# An antibody Fv against a Desulfovibrio phage tail assembly chaperone-like domain

The binder covered a surface with two parts: an alanine-rich helical face, and a stretch of loop that mixed acidic and hydrophobic side chains. It belonged to a phage tail assembly chaperone-like domain-containing protein from Desulfovibrio.

Target sequence: MAARASRLRAARDALLAATDKFMLADYPISSAELVEVKSYRQMLRDLPAQEGAPFDGGGDDTPWPAIPQL

Starting Fv: VH: QVQLQQSGADLVRPGASVKLSCTASGFTYTNYPIHWVKQRPEQGLEWIGRIIPKTGKTKYAPKFQDKATLTADTSSNTAYLQLSSLTSEDTAVYYCGRGGVLTSWGQGTTLTVSS VL: DIVMTQSQKLMSTSVGDRVSITCKASQIVGMFVAWYQQKPGQSPKPLIYLTSFRHTGVPDRFTGSGSGTDFTLTINNVQSDDLADYFCLQLFYGSDTFGAGTKLELK

Here is the predicted structure of the unmutated complex.
Amino acid sequence: MAARASRLRAARDALLAATDKFMLADYPISSAELVEVKSYRQMLRDLPAQEGAPFDGGGDDTPWPAIPQL
Amino acid sequence: QVQLQQSGADLVRPGASVKLSCTASGFTYTNYPIHWVKQRPEQGLEWIGRIIPKTGKTKYAPKFQDKATLTADTSSNTAYLQLSSLTSEDTAVYYCGRGGVLTSWGQGTTLTVSS
Amino acid sequence: DIVMTQSQKLMSTSVGDRVSITCKASQIVGMFVAWYQQKPGQSPKPLIYLTSFRHTGVPDRFTGSGSGTDFTLTINNVQSDDLADYFCLQLFYGSDTFGAGTKLELK
């Protein structure tokens, strides 16, 4: 089992889950902010396929994308 | 592997400006935000802002909007914090930190503003 | 700005004890809470991100939990090396904001 890959996906999935609410049609978020959240979520989805993955499995060496700062 | 090396301690007079540096080593700098944090003994940790070095895009805490200027030089892997119109309230330790979840911290730079 | 409140400024404990340090957000912040340890003369050291994920090298006796507005850092089997200041941070909503800290000391 590739434990580092599993930890990376678990942390990445948690970040996706934590941002799911912004995708609801009636969530009070500006269109500019929604674009930032969508971009952030796409970078999260792409992270495990990025060259060098699984990095250190979600730790300091993992190139986590910039948080949107809503 | 990743290290953030900050510039050395500085002693400056009120009214001056200072530019503190934070140099990344160990590898890929450009897509990580760099954060700056101020620490004073009685006031704890205060977030100043962050910069995305590749684009130069910044965000500041409102308290620091007119005090701090963040810049970055991707060719030297160095981020800068410039503080203007210094007063005794600017005496603090200043940290840089890296990452979307702020994981690596530099060793800190002590700034003393004194007559 | 979101205020992160650590109601305990100082906690006294003994080696081997279990300690819970709390942090309360002034509004719902979801899972975007981190915890840091700081010893005198040192930079903050990351412990926990995203409420419950340990950073590389952090012993598993450190655990994070919580949701919504209420977050907890738990230290099981406290060691003398764990005596330090502990800060929470929220880092998604507006400005990043830190709690004022909780100092952990020996009885």

Antibody residues are labelled HC (heavy chain) or LC (light chain) and numbered sequentially along each chain. Unlabelled residues are the target's. All structures, and the effect of every swap, were computed rather than measured.

At the start, LC covered the helical face from Ala10 to Phe22 and reached the loop around Ile67, while HC lay along the loop and hydrogen-bonded to Asp60. Each variant was built on and compared with the template, the best design up to that point.

## HC Y32E, V101G and S104T

HC Tyr32 rested against Thr62 and Pro63, HC Val101 grazed Trp64 and Ile67, and HC Ser104 hydrogen-bonded to Asp60. With all three swapped, the predicted binding outlook was strongly negative. No reliable pose emerged. Lost hydrophobic surface or a new carboxylate near the acidic loop may have contributed, but the swaps could not be separated.

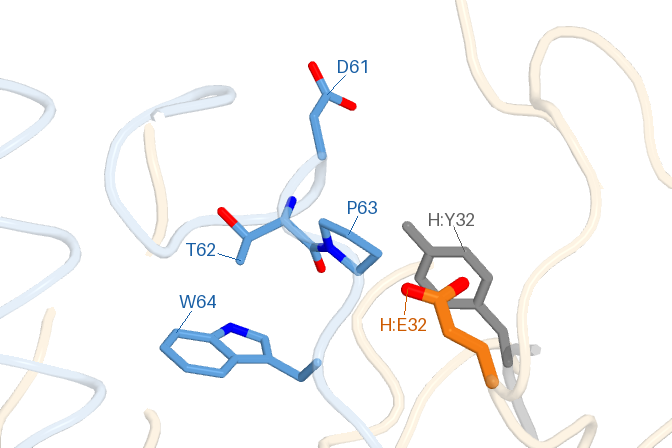
HC Y32E beside Asp61, Thr62, Pro63 and Trp64, with the old side chain gray, the new one orange and the target's residues blue. These views use one predicted model apiece and draw its polar contacts as dashes; the text follows the consensus of the predictions, so the two can differ.

## HC N31D

HC Asn31, in CDR-H1, had no lasting contact with the target. Grafting N31D onto the template left its predicted grip about the same. HC Asp31 also stayed clear, which probably explained the tolerance, although HC Tyr29 now met Pro63.

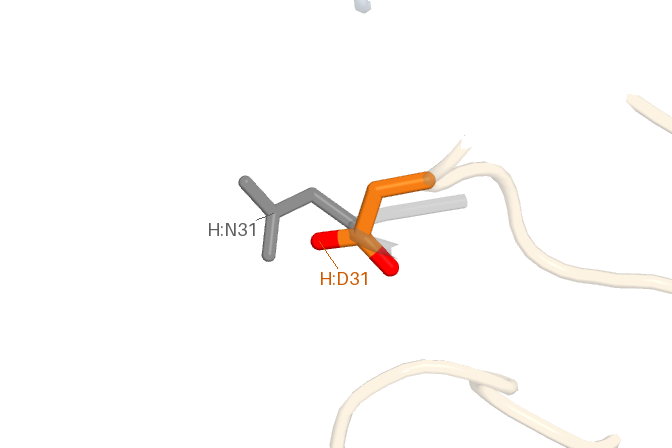
HC N31D, with no target residue near enough to draw.

## LC M31V, F53L and F92Y

LC Met31 touched Ala18, and LC Phe53 covered Ala10, Ala11 and Ala14. LC Phe92 sat among Thr19, Phe22, Ile67, Pro68 and Leu70. This form of the binder was predicted to grip far less tightly, and its placement was uncertain. A hydroxyl might have been awkward in the largely nonpolar site of LC Phe92, but either smaller side chain could also have been responsible.

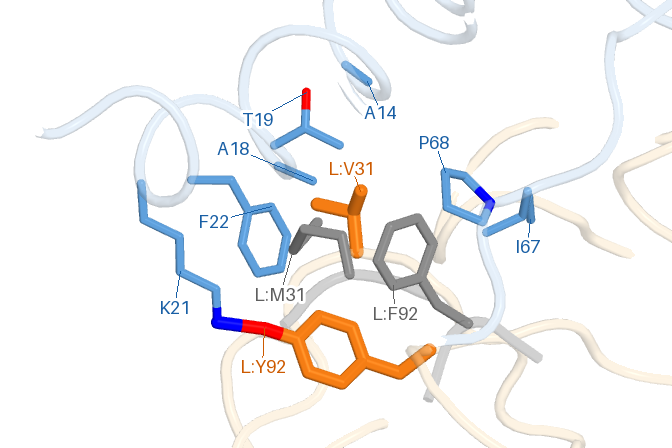
LC F92Y and M31V with Ala14, Ala18, Thr19, Lys21, Phe22, Ile67 and Pro68.

## HC Y32W with LC L50Q and Y93N

HC Tyr32 lay against Thr62 and Pro63, and LC Leu50 against Ala14 and Leu15. LC Tyr93 leaned on Phe22 and hydrogen-bonded to Lys21. For predicted binding, the combination was very harmful, and it gave no dependable pose. Polar amides plausibly made poor partners for the hydrophobic helix, though the bulkier tryptophan was also a suspect.

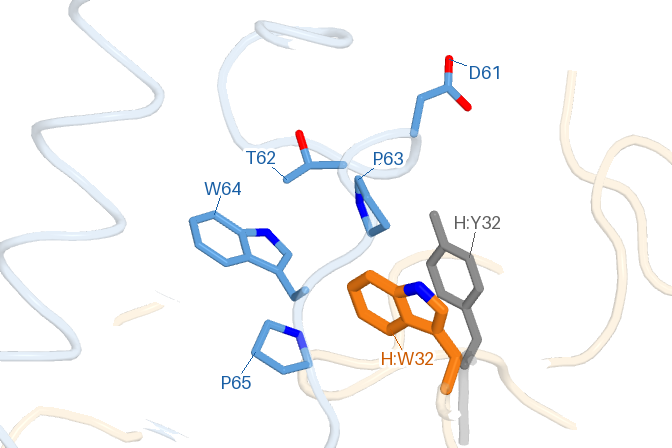
HC Y32W, laid onto the earlier design's pose, beside target residues Asp61 to Pro65.

## LC F53L

The swap of LC Phe53, whose ring spanned Ala10, Ala11 and Ala14, was now made alone. Its predicted binding outlook was neutral. LC Leu53 kept only Ala11, while HC Tyr32 picked up Asp61. A smaller hydrophobe apparently sufficed, so the earlier triple swap probably owed its loss to LC M31V, LC F92Y or the combination.

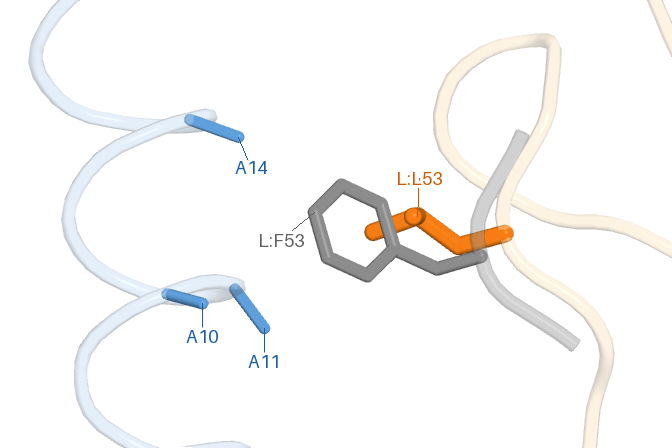
LC F53L facing Ala10, Ala11 and Ala14.

## LC Y49L, L50M and F92L

The framework residue LC Tyr49 hydrogen-bonded to the backbone of Gly58. LC Leu50 touched Ala14 and Leu15, and LC Phe92 lay between the helix and the loop. Grafting these swaps onto the template greatly loosened its predicted grip and left the pose unresolved. All three replacements were hydrophobic, which suggested that shape or the tyrosine hydroxyl mattered too.

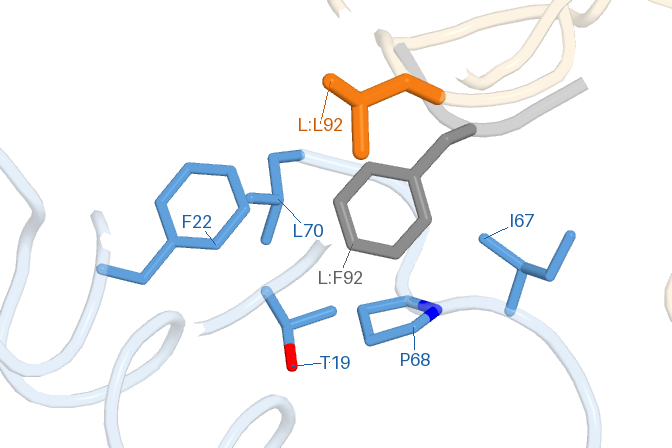
LC F92L among Thr19, Phe22, Ile67, Pro68 and Leu70.

## LC L91E

LC Leu91, in CDR-L3, touched Ile67. The L91E form was predicted to grip about as tightly as the template. LC Glu91 still met Ile67, perhaps through its methylene groups, and LC Gly94 gained a backbone hydrogen bond with Leu70.

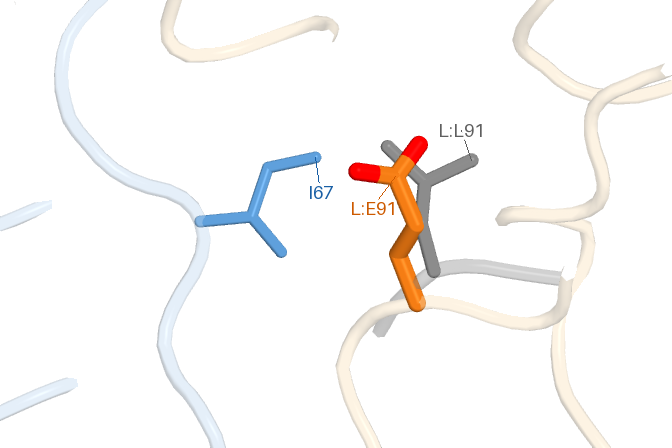
LC L91E next to Ile67.

## LC T56S

LC Thr56 only brushed Asp56 and Gly59. For predicted binding, T56S was inconsequential. The serine held no steady contact, so the lost methyl group had probably contributed little.

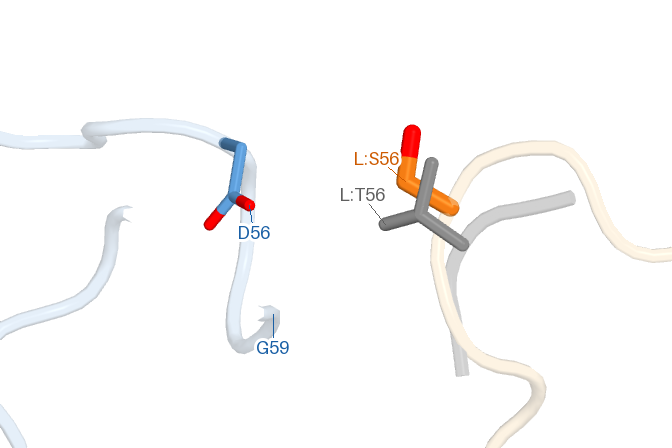
LC T56S near Asp56 and Gly59.

## HC V101F

HC Val101, in CDR-H3, scarcely reached Trp64 and Ile67. The predicted binding outlook for V101F was positive, and this variant became the template. The ring settled against Leu15, Trp64 and Ile67, and HC Tyr32 gained contact with Asp61. Phenylalanine appeared to fill a hydrophobic space between helix and loop that valine was too short to occupy.

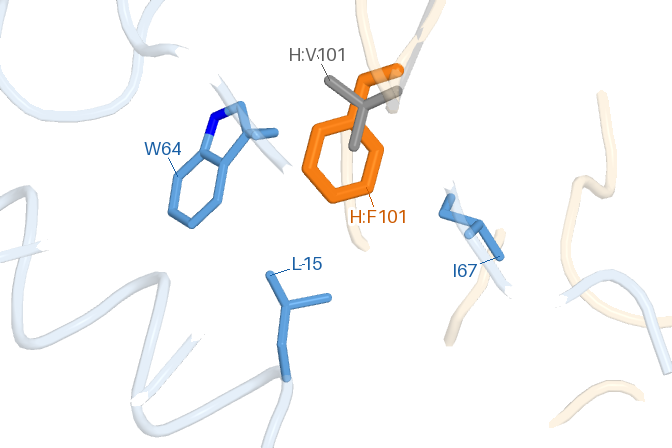
HC V101F with Leu15, Trp64 and Ile67.

## HC Y32G and F101V with LC L50S

HC Tyr32 now touched Asp61 and Pro63, HC Phe101 bridged Leu15, Trp64 and Ile67, and LC Leu50 covered Ala14 and Leu15. Grafting in the three smaller residues sharply loosened the predicted grip, and no credible pose remained. Returning to valine undid the previous gain, but the starting design had held a pose with it, so the other truncations probably added to the damage.

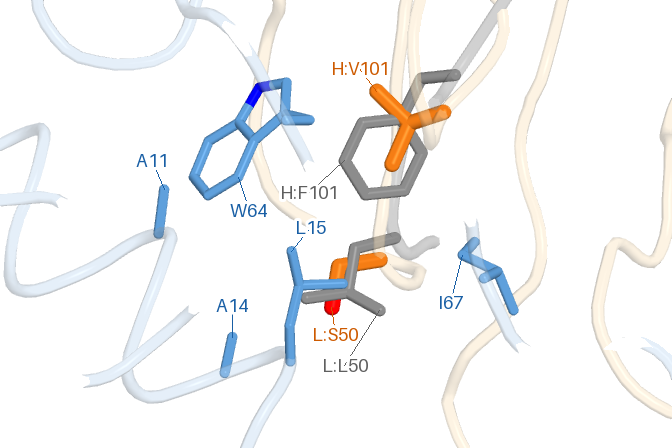
HC F101V and LC L50S with Ala11, Ala14, Leu15, Trp64 and Ile67.

## HC N31D on the HC Phe101 template

In this template, HC Asn31 just skimmed Pro63. The N31D form was again predicted to grip about as tightly. The aspartate made the same glancing contact, consistent with a position at the rim of the interface.

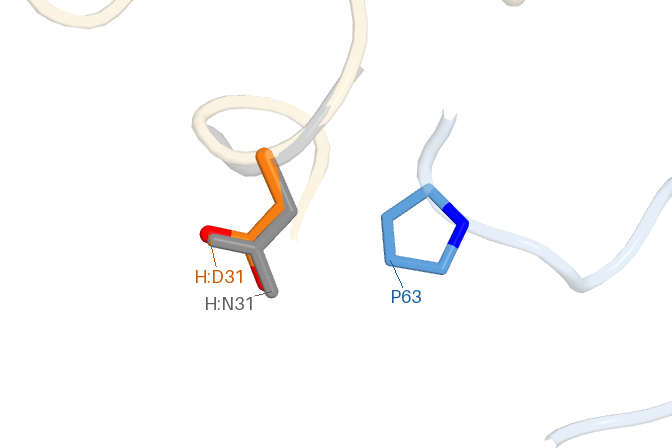
HC N31D near Pro63.

## HC G100F

HC Gly100 lay at the fringe of Trp64, Pro65 and Ile67. For predicted binding, G100F made little difference. The ring reached Leu15 and Ile67, its backbone hydrogen-bonded to Asp60, and the pose shifted. HC Tyr29 gained Asp61 and Pro63, but HC Tyr32 lost Pro63, HC Pro33 lost Ala66 and HC Trp47 lost Gln69. Gains and losses seemed to cancel.

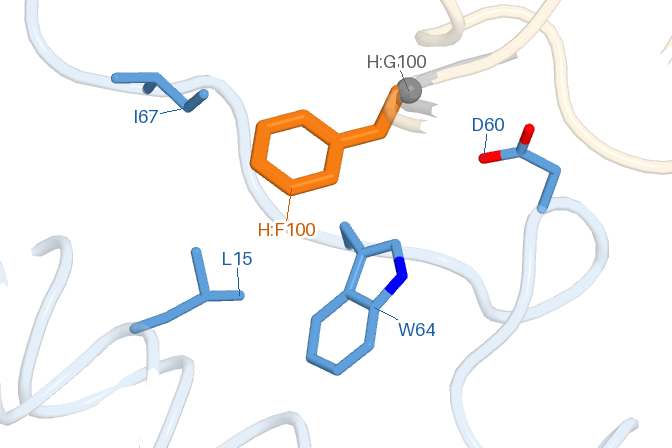
HC G100F with Leu15, Asp60, Trp64 and Ile67, the old binder laid onto the new pose.

## LC F92W

LC Phe92 nestled among Thr19, Phe22, Ile67, Pro68 and Leu70, with backbone hydrogen bonds to Gln69 and Leu70. The predicted binding outlook for F92W was neutral, and HC V101F remained the only swap retained. The indole kept those packing partners and added Tyr40, although the backbone bond to Gln69 was lost. The site evidently had room for a larger ring without rewarding it.

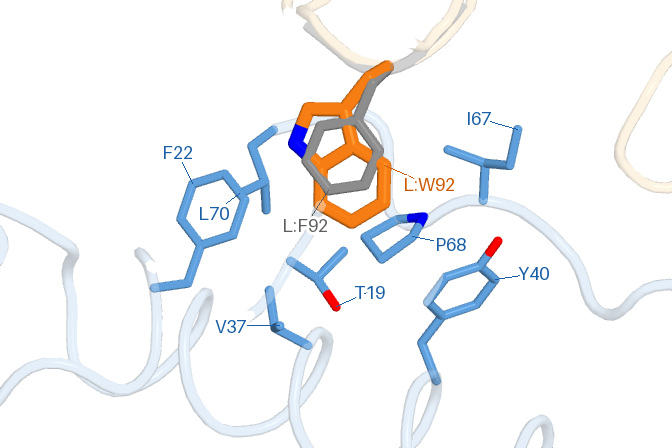
LC F92W among Thr19, Phe22, Val37, Tyr40, Ile67, Pro68 and Leu70.

## LC L50I, T56S and F92E

LC Leu50 met Ala14 and Leu15, LC Thr56 brushed Asp56 and Gly59, and LC Phe92 occupied its hydrophobic site. Grafting these swaps onto the template loosened its predicted grip. LC Glu92 formed a salt bridge with Lys21 but gave up the ring's packing, LC Ile50 traded Ala14 for Ala11, and HC Lys59 lost a salt bridge with Glu36. LC T56S had been neutral alone, and the lost aromatic packing seemed the likeliest cause, though it was not isolated.

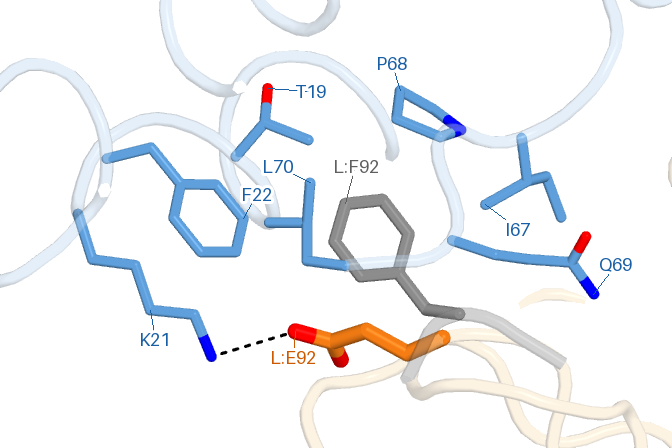
LC F92E with Thr19, Lys21, Phe22, Ile67, Pro68, Gln69 and Leu70.

## HC G100T and T103L with LC F32V

HC Gly100 grazed Trp64, Pro65 and Ile67, HC Thr103 hydrogen-bonded to Asp60, and LC Phe32 covered Leu15, Ala18 and Thr19. This form was predicted to grip far more tightly and became the template.

The pose shifted. HC Thr100 lay against Trp64 and HC Leu103 against Asp60, and both hydrogen-bonded to Asp60 through their backbones. LC Val32 only brushed Ala18. HC Tyr29 met Phe55, Asp61 and Pro63, while HC Tyr32 withdrew from the latter two. Removing the LC ring may have let CDR-H3 seat better around Asp60, but no single swap could be credited.

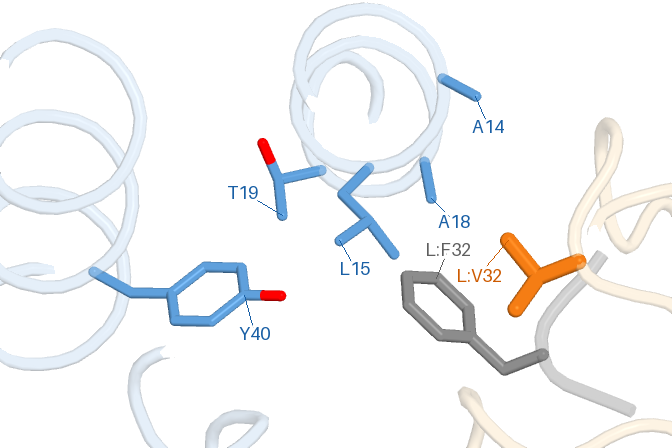
LC F32V facing Ala14, Leu15, Ala18, Thr19 and Tyr40.

## The resulting design

The best design carried HC G100T, V101F and T103L with LC F32V. Its modelled interface was confident, and its predicted binding was far better than that of the start.

Final Fv: VH: QVQLQQSGADLVRPGASVKLSCTASGFTYTNYPIHWVKQRPEQGLEWIGRIIPKTGKTKYAPKFQDKATLTADTSSNTAYLQLSSLTSEDTAVYYCGRGTFLLSWGQGTTLTVSS VL: DIVMTQSQKLMSTSVGDRVSITCKASQIVGMVVAWYQQKPGQSPKPLIYLTSFRHTGVPDRFTGSGSGTDFTLTINNVQSDDLADYFCLQLFYGSDTFGAGTKLELK

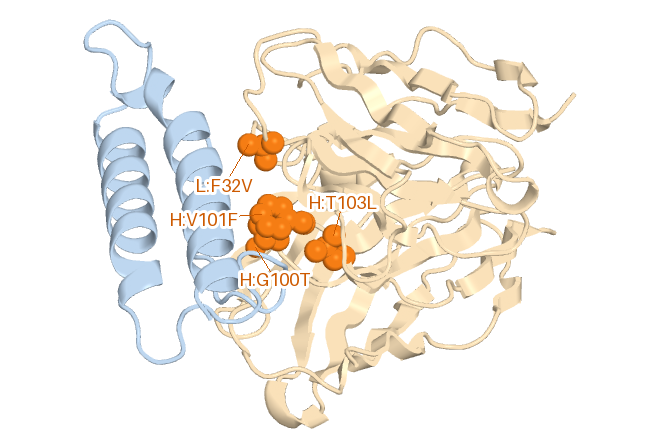
The whole final complex, with the target pale blue, the binder pale orange and side chains that differ from the start as orange spheres.

## What the target asked of a binder

On the loop, the predictions favored backbone hydrogen bonds from HC residues 100 to 103 to Asp60, with HC Arg98 offering a positive charge to Asp61. They favored an aromatic ring at HC 101 against Leu15 and Trp64, the only gain traced to a single swap. HC Tyr29 supplied another ring, against Phe55 and Pro63.

On the helical side, they favored phenylalanine or tryptophan at LC 92, where the final phenylalanine met Leu15, Ala18, Thr19, Tyr40 and Ile67. LC Tyr93 covered Lys21 and Phe22, LC Leu50 and LC Phe53 covered Ala11, and LC Tyr49 hydrogen-bonded to Arg7. HC 31 and LC 53, 56 and 91 tolerated the swaps tried there.

Extra bulk alone brought no predicted gain at HC 100 or LC 92. The changes to avoid appeared to be trading the LC 92 ring for a charge and stripping several hydrophobic contacts at once. Every variant altering HC Tyr32 or LC Leu50 also fared worse, but always alongside other swaps, and HC Tyr32 had left the interface in the final pose.